# Reading a nanobody's interface with a HicB antitoxin

Our starting design is a nanobody set against a type II toxin-antitoxin system HicB family antitoxin from Thioalkalivibrio.

The target: MRYMSYGVRLSRDEAGRYLVTCRDVPEALTDGESQEEALREMGDALRVALAGYVTEGRPIPTPSLTRDGETIVEVDVD

The starting nanobody: DVQLVESGGGVVQPGGSLRLSCVASGYTFGFYAMGWYRQAPGKEREKVAHIFLHGRARYADSAKGRFTISRDESKNTVYLQMNSLRPEDTAAYYCRADSAPYGEDYWGQGTLVTVSS

Backbone model:
Amino acid sequence: MRYMSYGVRLSRDEAGRYLVTCRDVPEALTDGESQEEALREMGDALRVALAGYVTEGRPIPTPSLTRDGETIVEVDVD
Amino acid sequence: DVQLVESGGGVVQPGGSLRLSCVASGYTFGFYAMGWYRQAPGKEREKVAHIFLHGRARYADSAKGRFTISRDESKNTVYLQMNSLRPEDTAAYYCRADSAPYGEDYWGQGTLVTVSS
Repeated sequence: MRYMSYGVRLSRDEAGRYLVTCRDVPEALTDGESQEEALREMGDALRVALAGYVTEGRPIPTPSLTRDGETIVEVDVD
Repeated sequence: DVQLVESGGGVVQPGGSLRLSCVASGYTFGFYAMGWYRQAPGKEREKVAHIFLHGRARYADSAKGRFTISRDESKNTVYLQMNSLRPEDTAAYYCRADSAPYGEDYWGQGTLVTVSS
């Protein structure tokens, strides 16, 4: 099993939901009603997005150094 | 270039159902956040539903419990199943695609839905 770790950013929307984005993998976007839910959903969003890169023969984006305010999400890339 | 083509609109009686389709072309894996918007005559365009890349969906209050958004990646298509239609659902319905979080928005030409006796 091979894992990659991406820094993600959580922000509150107007409805009080948590929007989650990843600057290294812009295609991975989701939200959740709580931080825990949003991060869990982001793990799935990243997995789907990275599978798209593989399917198209594009290199999987290399994780950037995590910035202040980002949370780490690990993704199984195998 | 991303191109979006809507279909499935028409005239239906109150309480009826319609399924709208949005076929996307011009990108290599057919996923960004995808959504449906509508604009009734004399009103501003409003979001109806959207679906994220991994399948999570969100709905406007007016659509909850009646409309279902879904996607079929093998056909590069997003659907809006509309049940229990009401006269106030009468509008032009537009498909939208965007890339997260900094991508360009792409819009279809629209498909007309009329709910009338």

We number sequentially along each chain, without an antibody scheme. Every structure and binding effect here comes from computation rather than measurement.

How does the nanobody sit? In CDR1, T28 and F29 meet the target's helical E56. In CDR2, F52, L53 and H54 lie across a strand and a helix, while R56 and R58 pair with acidic side chains. In CDR3, P101 touches the target's P26. Each trial makes one mutation in the best design so far, which we call the parent sequence.

## Trial 1: L53->D

Here L53->D sharply lowers predicted binding. The binder's leucine rests against the target's E27, V48 and A49, and with aspartate the model finds no reliable placement. A negative charge is probably unwelcome between nonpolar side chains and a glutamate. We keep leucine.

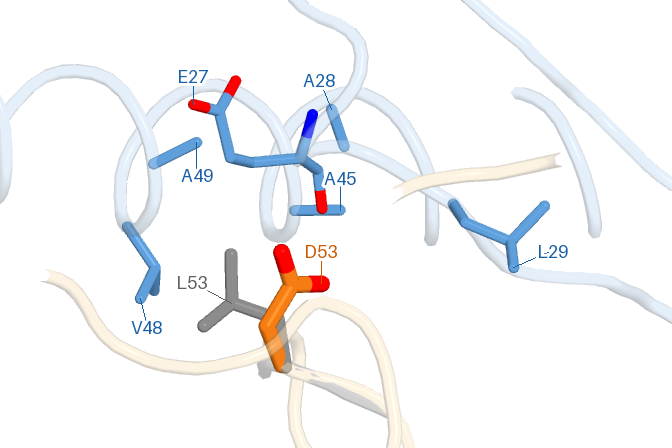
L53->D laid onto the parent's pose near target E27, V48 and A49, with the old side chain gray, the new one orange and the target's residues blue. The close-ups each come from a single predicted structure, whose polar contacts are dashed; the discussion ignores those that don't recur across predictions.

## Trial 2: S99->R

Once S99->R is made, the predicted interaction with the target is strengthened. This CDR3 serine has no lasting contact, whereas arginine reaches the target's E27 and forms a salt bridge. That pairing seems to outweigh both the nearby positive charge of the target's R58 and the loss of binder F29's contact with target G52. This becomes the parent sequence.

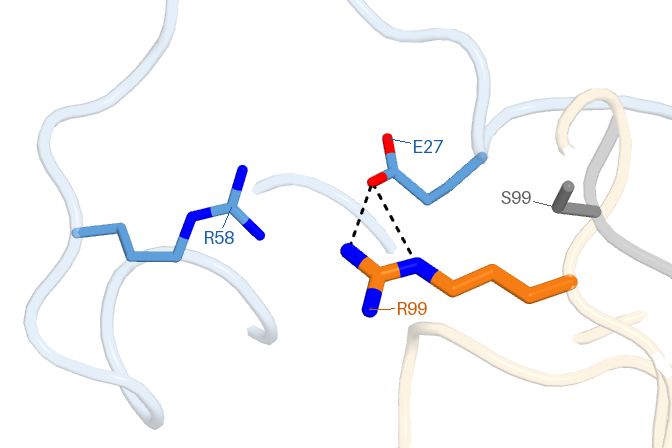
S99->R beside target E27 and R58.

## Trial 3: H54->T

The H54->T variant is predicted to be a much weaker binder than the parent. The histidine lies against the target's T30, D44, A45 and V48 and hydrogen bonds to E41. With threonine, the placement becomes uncertain, perhaps because this short, branched side chain cannot reach E41. Histidine stays.

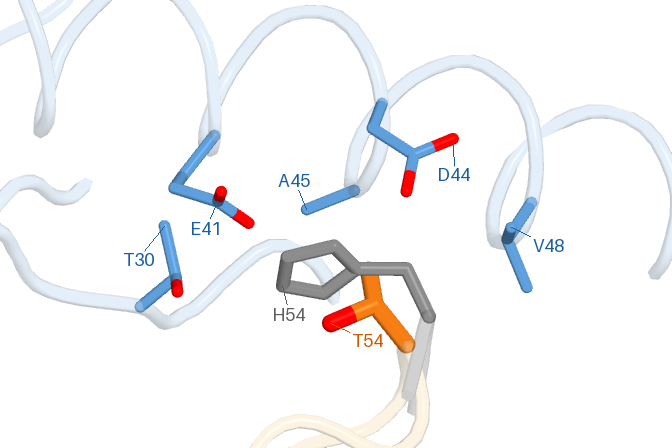
H54->T with target T30, E41, D44, A45 and V48.

## Trial 4: R99->Y

Once R99->Y is made, the binder is expected to grip the target far more loosely. Tyrosine cannot make the salt bridge to target E27, and no dependable pose emerges. Serine manages without that bridge, so the bulky ring may be a further problem. We keep arginine.

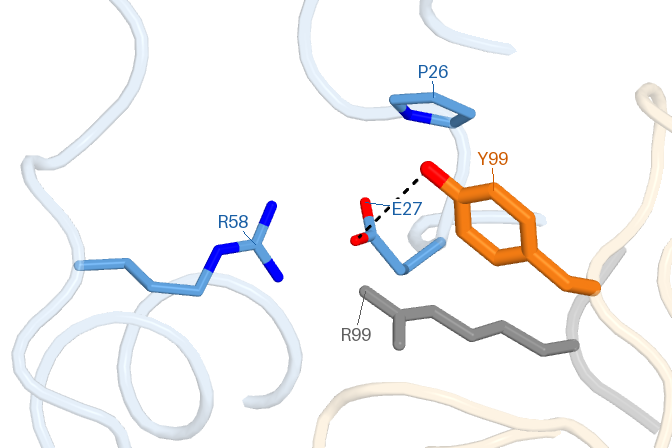
R99->Y near target P26, E27 and R58.

## Trial 5: P101->Y

The P101->Y change is about neutral for predicted binding. Tyrosine leans on the target's P26 just as proline does, and binder T28 picks up a contact with target G52. The larger ring finds no new partner, which may explain the lack of gain. Proline stays.

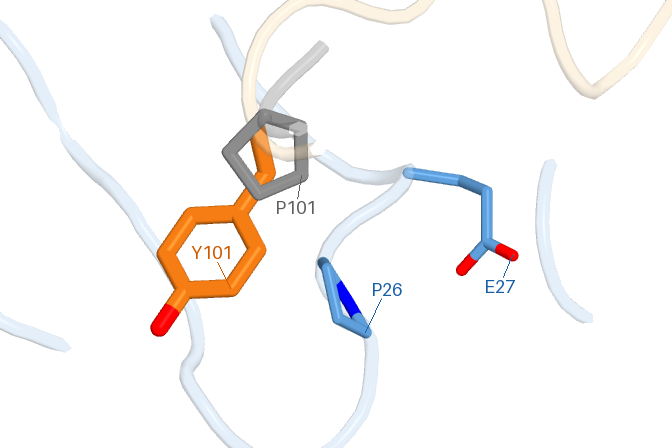
P101->Y beside target P26 and E27.

## Trial 6: R56->Y

Here R56->Y greatly lowers modelled binding. The binder's arginine forms salt bridges with the target's D31, E37 and E41 and hydrogen bonds to the D31 backbone. Tyrosine leaves the model without a convincing complex, presumably because this acidic cluster needs a positive partner. The parent sequence stands.

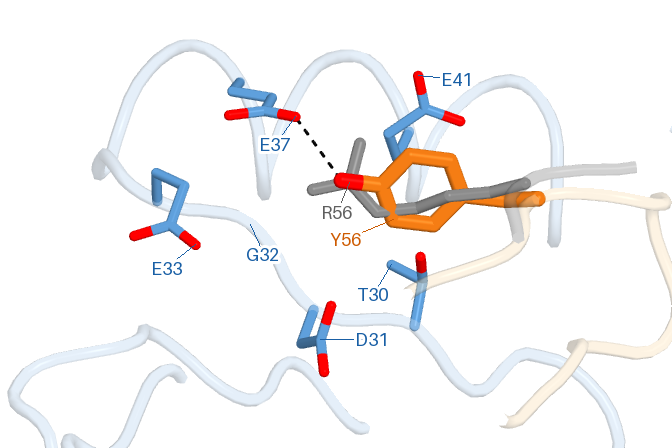
R56->Y among target D31, E33, E37 and E41.

## Trial 7: F52->R

Once F52->R is made, the predicted interaction is severely undermined. The phenylalanine covers the target's L29, T30 and D31, and the arginine variant has no trustworthy pose. Even with an aspartate nearby, a flexible, charged chain seems a poor substitute for a flat, nonpolar ring. We keep phenylalanine.

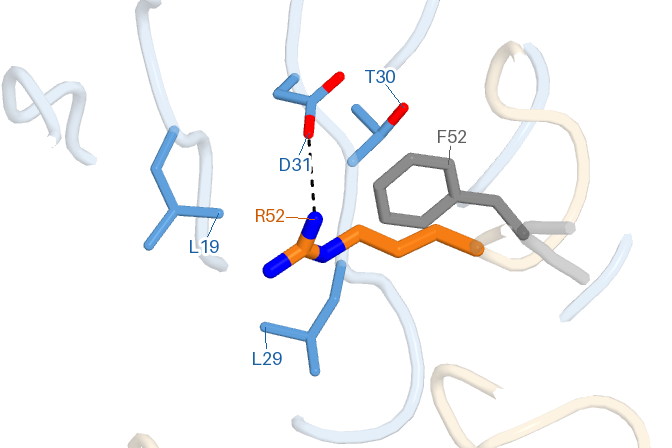
F52->R with target L29, T30 and D31.

## Trial 8: G30->K

The G30->K variant is modelled as a weaker binder than the parent. This CDR1 glycine only grazes the target's V48 and A49, and lysine finds no consistent partner. A long, charged side chain may sit awkwardly so near the nonpolar face of the helix. Glycine stays.

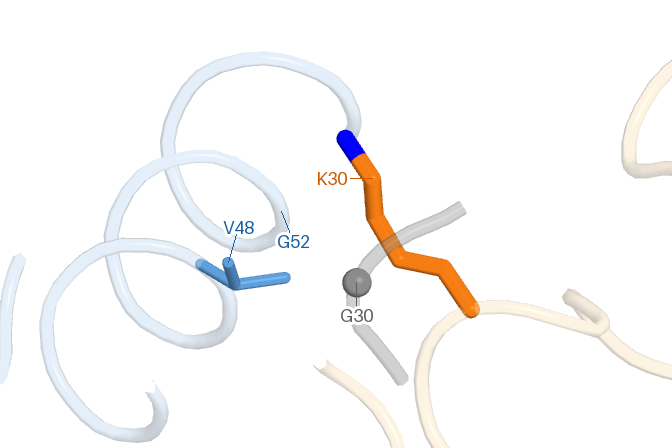
G30->K near target V48 and G52.

## Trial 9: F31->Y

Once F31->Y is made, the binder is predicted to hold the target more loosely. Its phenylalanine nestles against the target's E27, G52, Y53 and E56, but tyrosine merely brushes E27. The only difference is a hydroxyl, so we infer that this spot has little room for a polar tip. We keep phenylalanine.

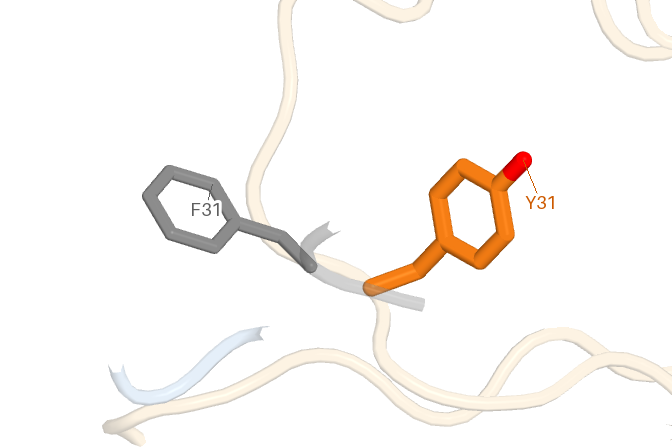
F31->Y, with the old binder laid onto the new pose and no target residue close enough to be drawn.

## Trial 10: L53->I

The L53->I change helps predicted binding a great deal. Isoleucine keeps leucine's contacts with the target's V48 and A49 and adds A45, while binder T28 settles against target G52. The side chain is equally large and still nonpolar, but it branches nearer the backbone, which apparently fits this helix better. This is our new parent sequence, carrying R99 and I53.

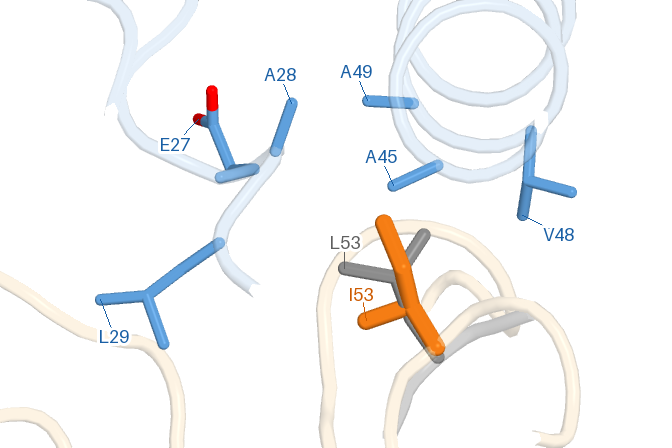
L53->I with target A45, V48 and A49.

## Trial 11: R99->H

Here R99->H lowers computed binding. Arginine both lies against the target's E27 and pairs with its charge, while the shorter, mostly neutral histidine hardly reaches it. Binder Y102 gains a hydrogen bond to E27, but binder R56 loses its packing against target D31. The missing salt bridge is the likely cost, and arginine stays.

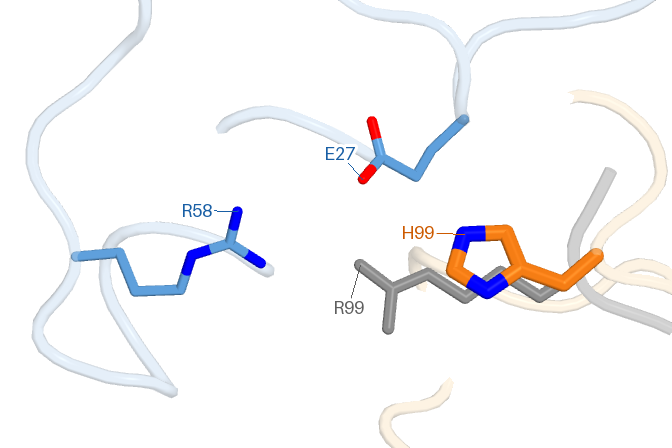
R99->H beside target E27 and R58.

## Trial 12: T28->L

Once T28->L is made, the modelled interaction is greatly undermined. The binder's threonine sits against the target's G52, T55 and E56 and hydrogen bonds to E56. Leucine has no hydroxyl and keeps no stable contact, suggesting that this spot needs something small and polar. We keep threonine.

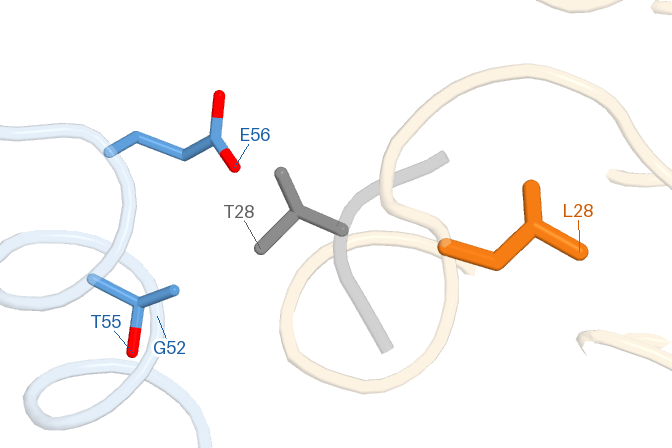
T28->L with target G52, T55 and E56.

## Trial 13: I53->F

The I53->F variant is expected to be a far weaker binder than the parent. Where isoleucine fits against the target's A45, V48 and A49, phenylalanine only skims V48, and the pose shifts. Binder T28 loses target G52 and E56, while binder F29 meets target Y53 and R58, and binder Y32 meets target L29. The ring is probably too big, so being nonpolar is not enough. Isoleucine stays.

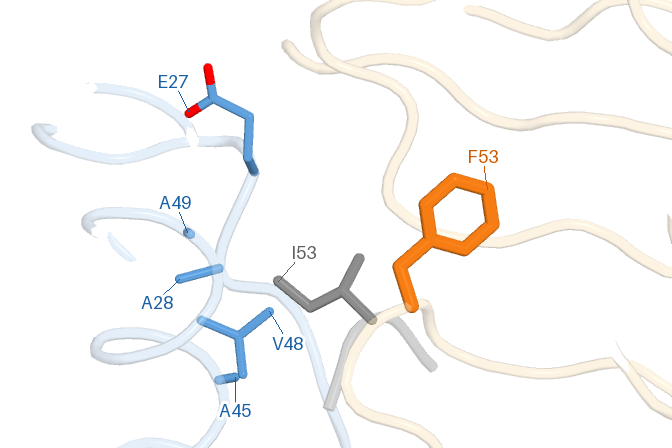
I53->F near target A45, V48 and A49.

## Trial 14: P101->L

Once P101->L is made, the binder is predicted to grip the target more tightly. Leucine keeps the contact with target P26 and extends to T21 and L29. Its backbone also hydrogen bonds to that of P26. Nearby, binder A100 and Y102 engage target E27, though R99 no longer packs against it.

Leucine has a backbone NH that proline lacks, but so does tyrosine, which brings no gain. Leucine's shape therefore probably matters too. We carry L101 into the parent sequence.

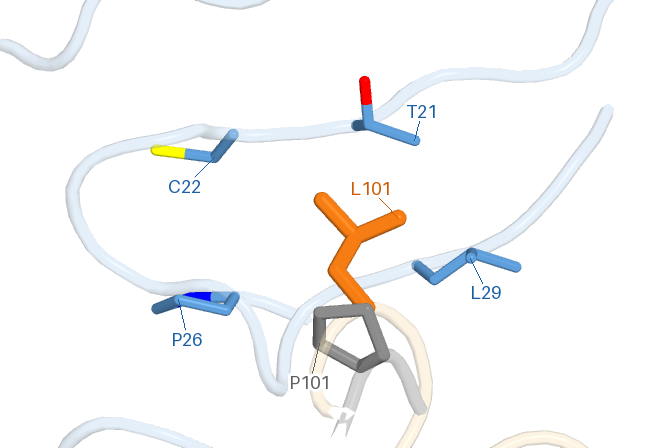
P101->L with target T21, P26 and L29.

## Trial 15: H54->N

The H54->N change leaves predicted binding about where it is. Asparagine gives up histidine's contact with target V48, but still lies against D44 and A45 and hydrogen bonds to T30 and to E41, backbone included. Binder R56 also gains a salt bridge to target E33. Unlike threonine, asparagine seems to have the reach for histidine's polar role. With no clear gain, histidine stays.

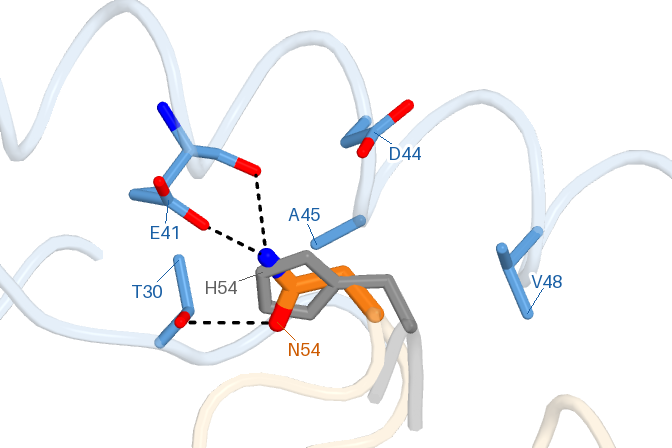
H54->N among target T30, E41, D44 and A45.

## Trial 16: G30->R

Here G30->R lowers predicted binding. Arginine reaches the target's G52 and T55, beyond glycine's light touch on V48 and A49, and binder F31 gains target A49. But the binder's T28 loses target G52, I53 loses A45, and L101 loses its backbone bond to P26. As with lysine, a long side chain seems hard to accommodate here. We keep glycine.

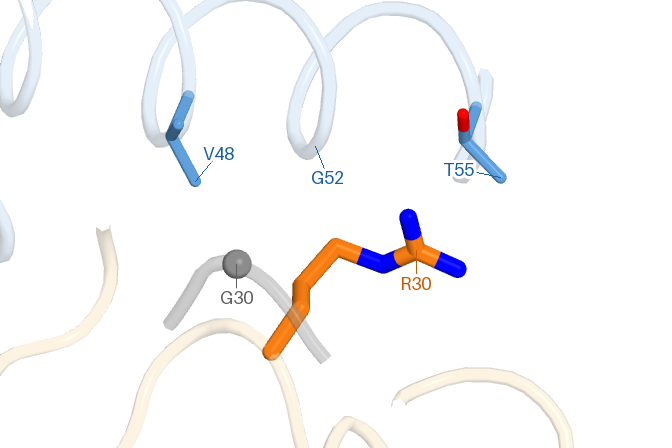
G30->R near target V48, G52 and T55.

## What this target wants

The best design carries L53->I, S99->R and P101->L, and is predicted to bind far better than the start, with a confidently modelled interface.

Its sequence: DVQLVESGGGVVQPGGSLRLSCVASGYTFGFYAMGWYRQAPGKEREKVAHIFIHGRARYADSAKGRFTISRDESKNTVYLQMNSLRPEDTAAYYCRADRALYGEDYWGQGTLVTVSS

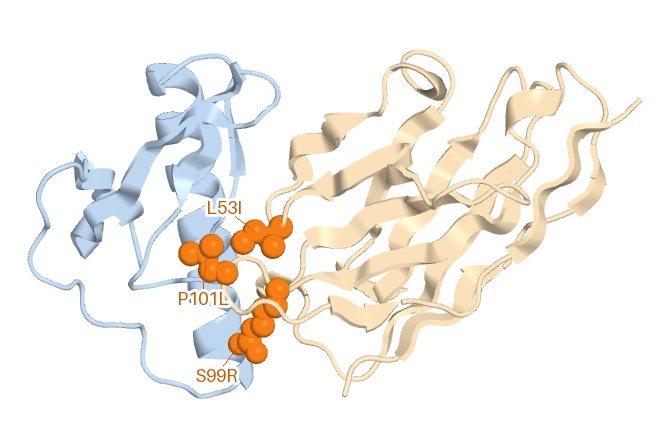
The final complex, with the target pale blue, the binder pale orange and the side chains changed from the start as orange spheres.

Along the target's helix, the predictions favor a close fit: a small hydrogen-bonding threonine at binder position 28, glycine at 30, phenylalanine at 31 and isoleucine at 53. Position 54 wants a polar side chain that reaches target E41, either histidine or asparagine. Over the target's L29, T30 and D31, they favor phenylalanine at 52, and against its T21, P26 and L29, leucine at 101.

They also favor positive charge where it has an acidic partner: arginine at 56 for the target's D31, E37 and E41, and at 99 for E27. The binder's R58 pairs with target D31 and E33, though no trial tests it.

The predictions steer us away from long, positive side chains at 30, arginine at 52, aspartate or a large ring at 53, leucine at 28, an added hydroxyl at 31 and threonine at 54, and from trading the arginine at 56 or 99 for a ring.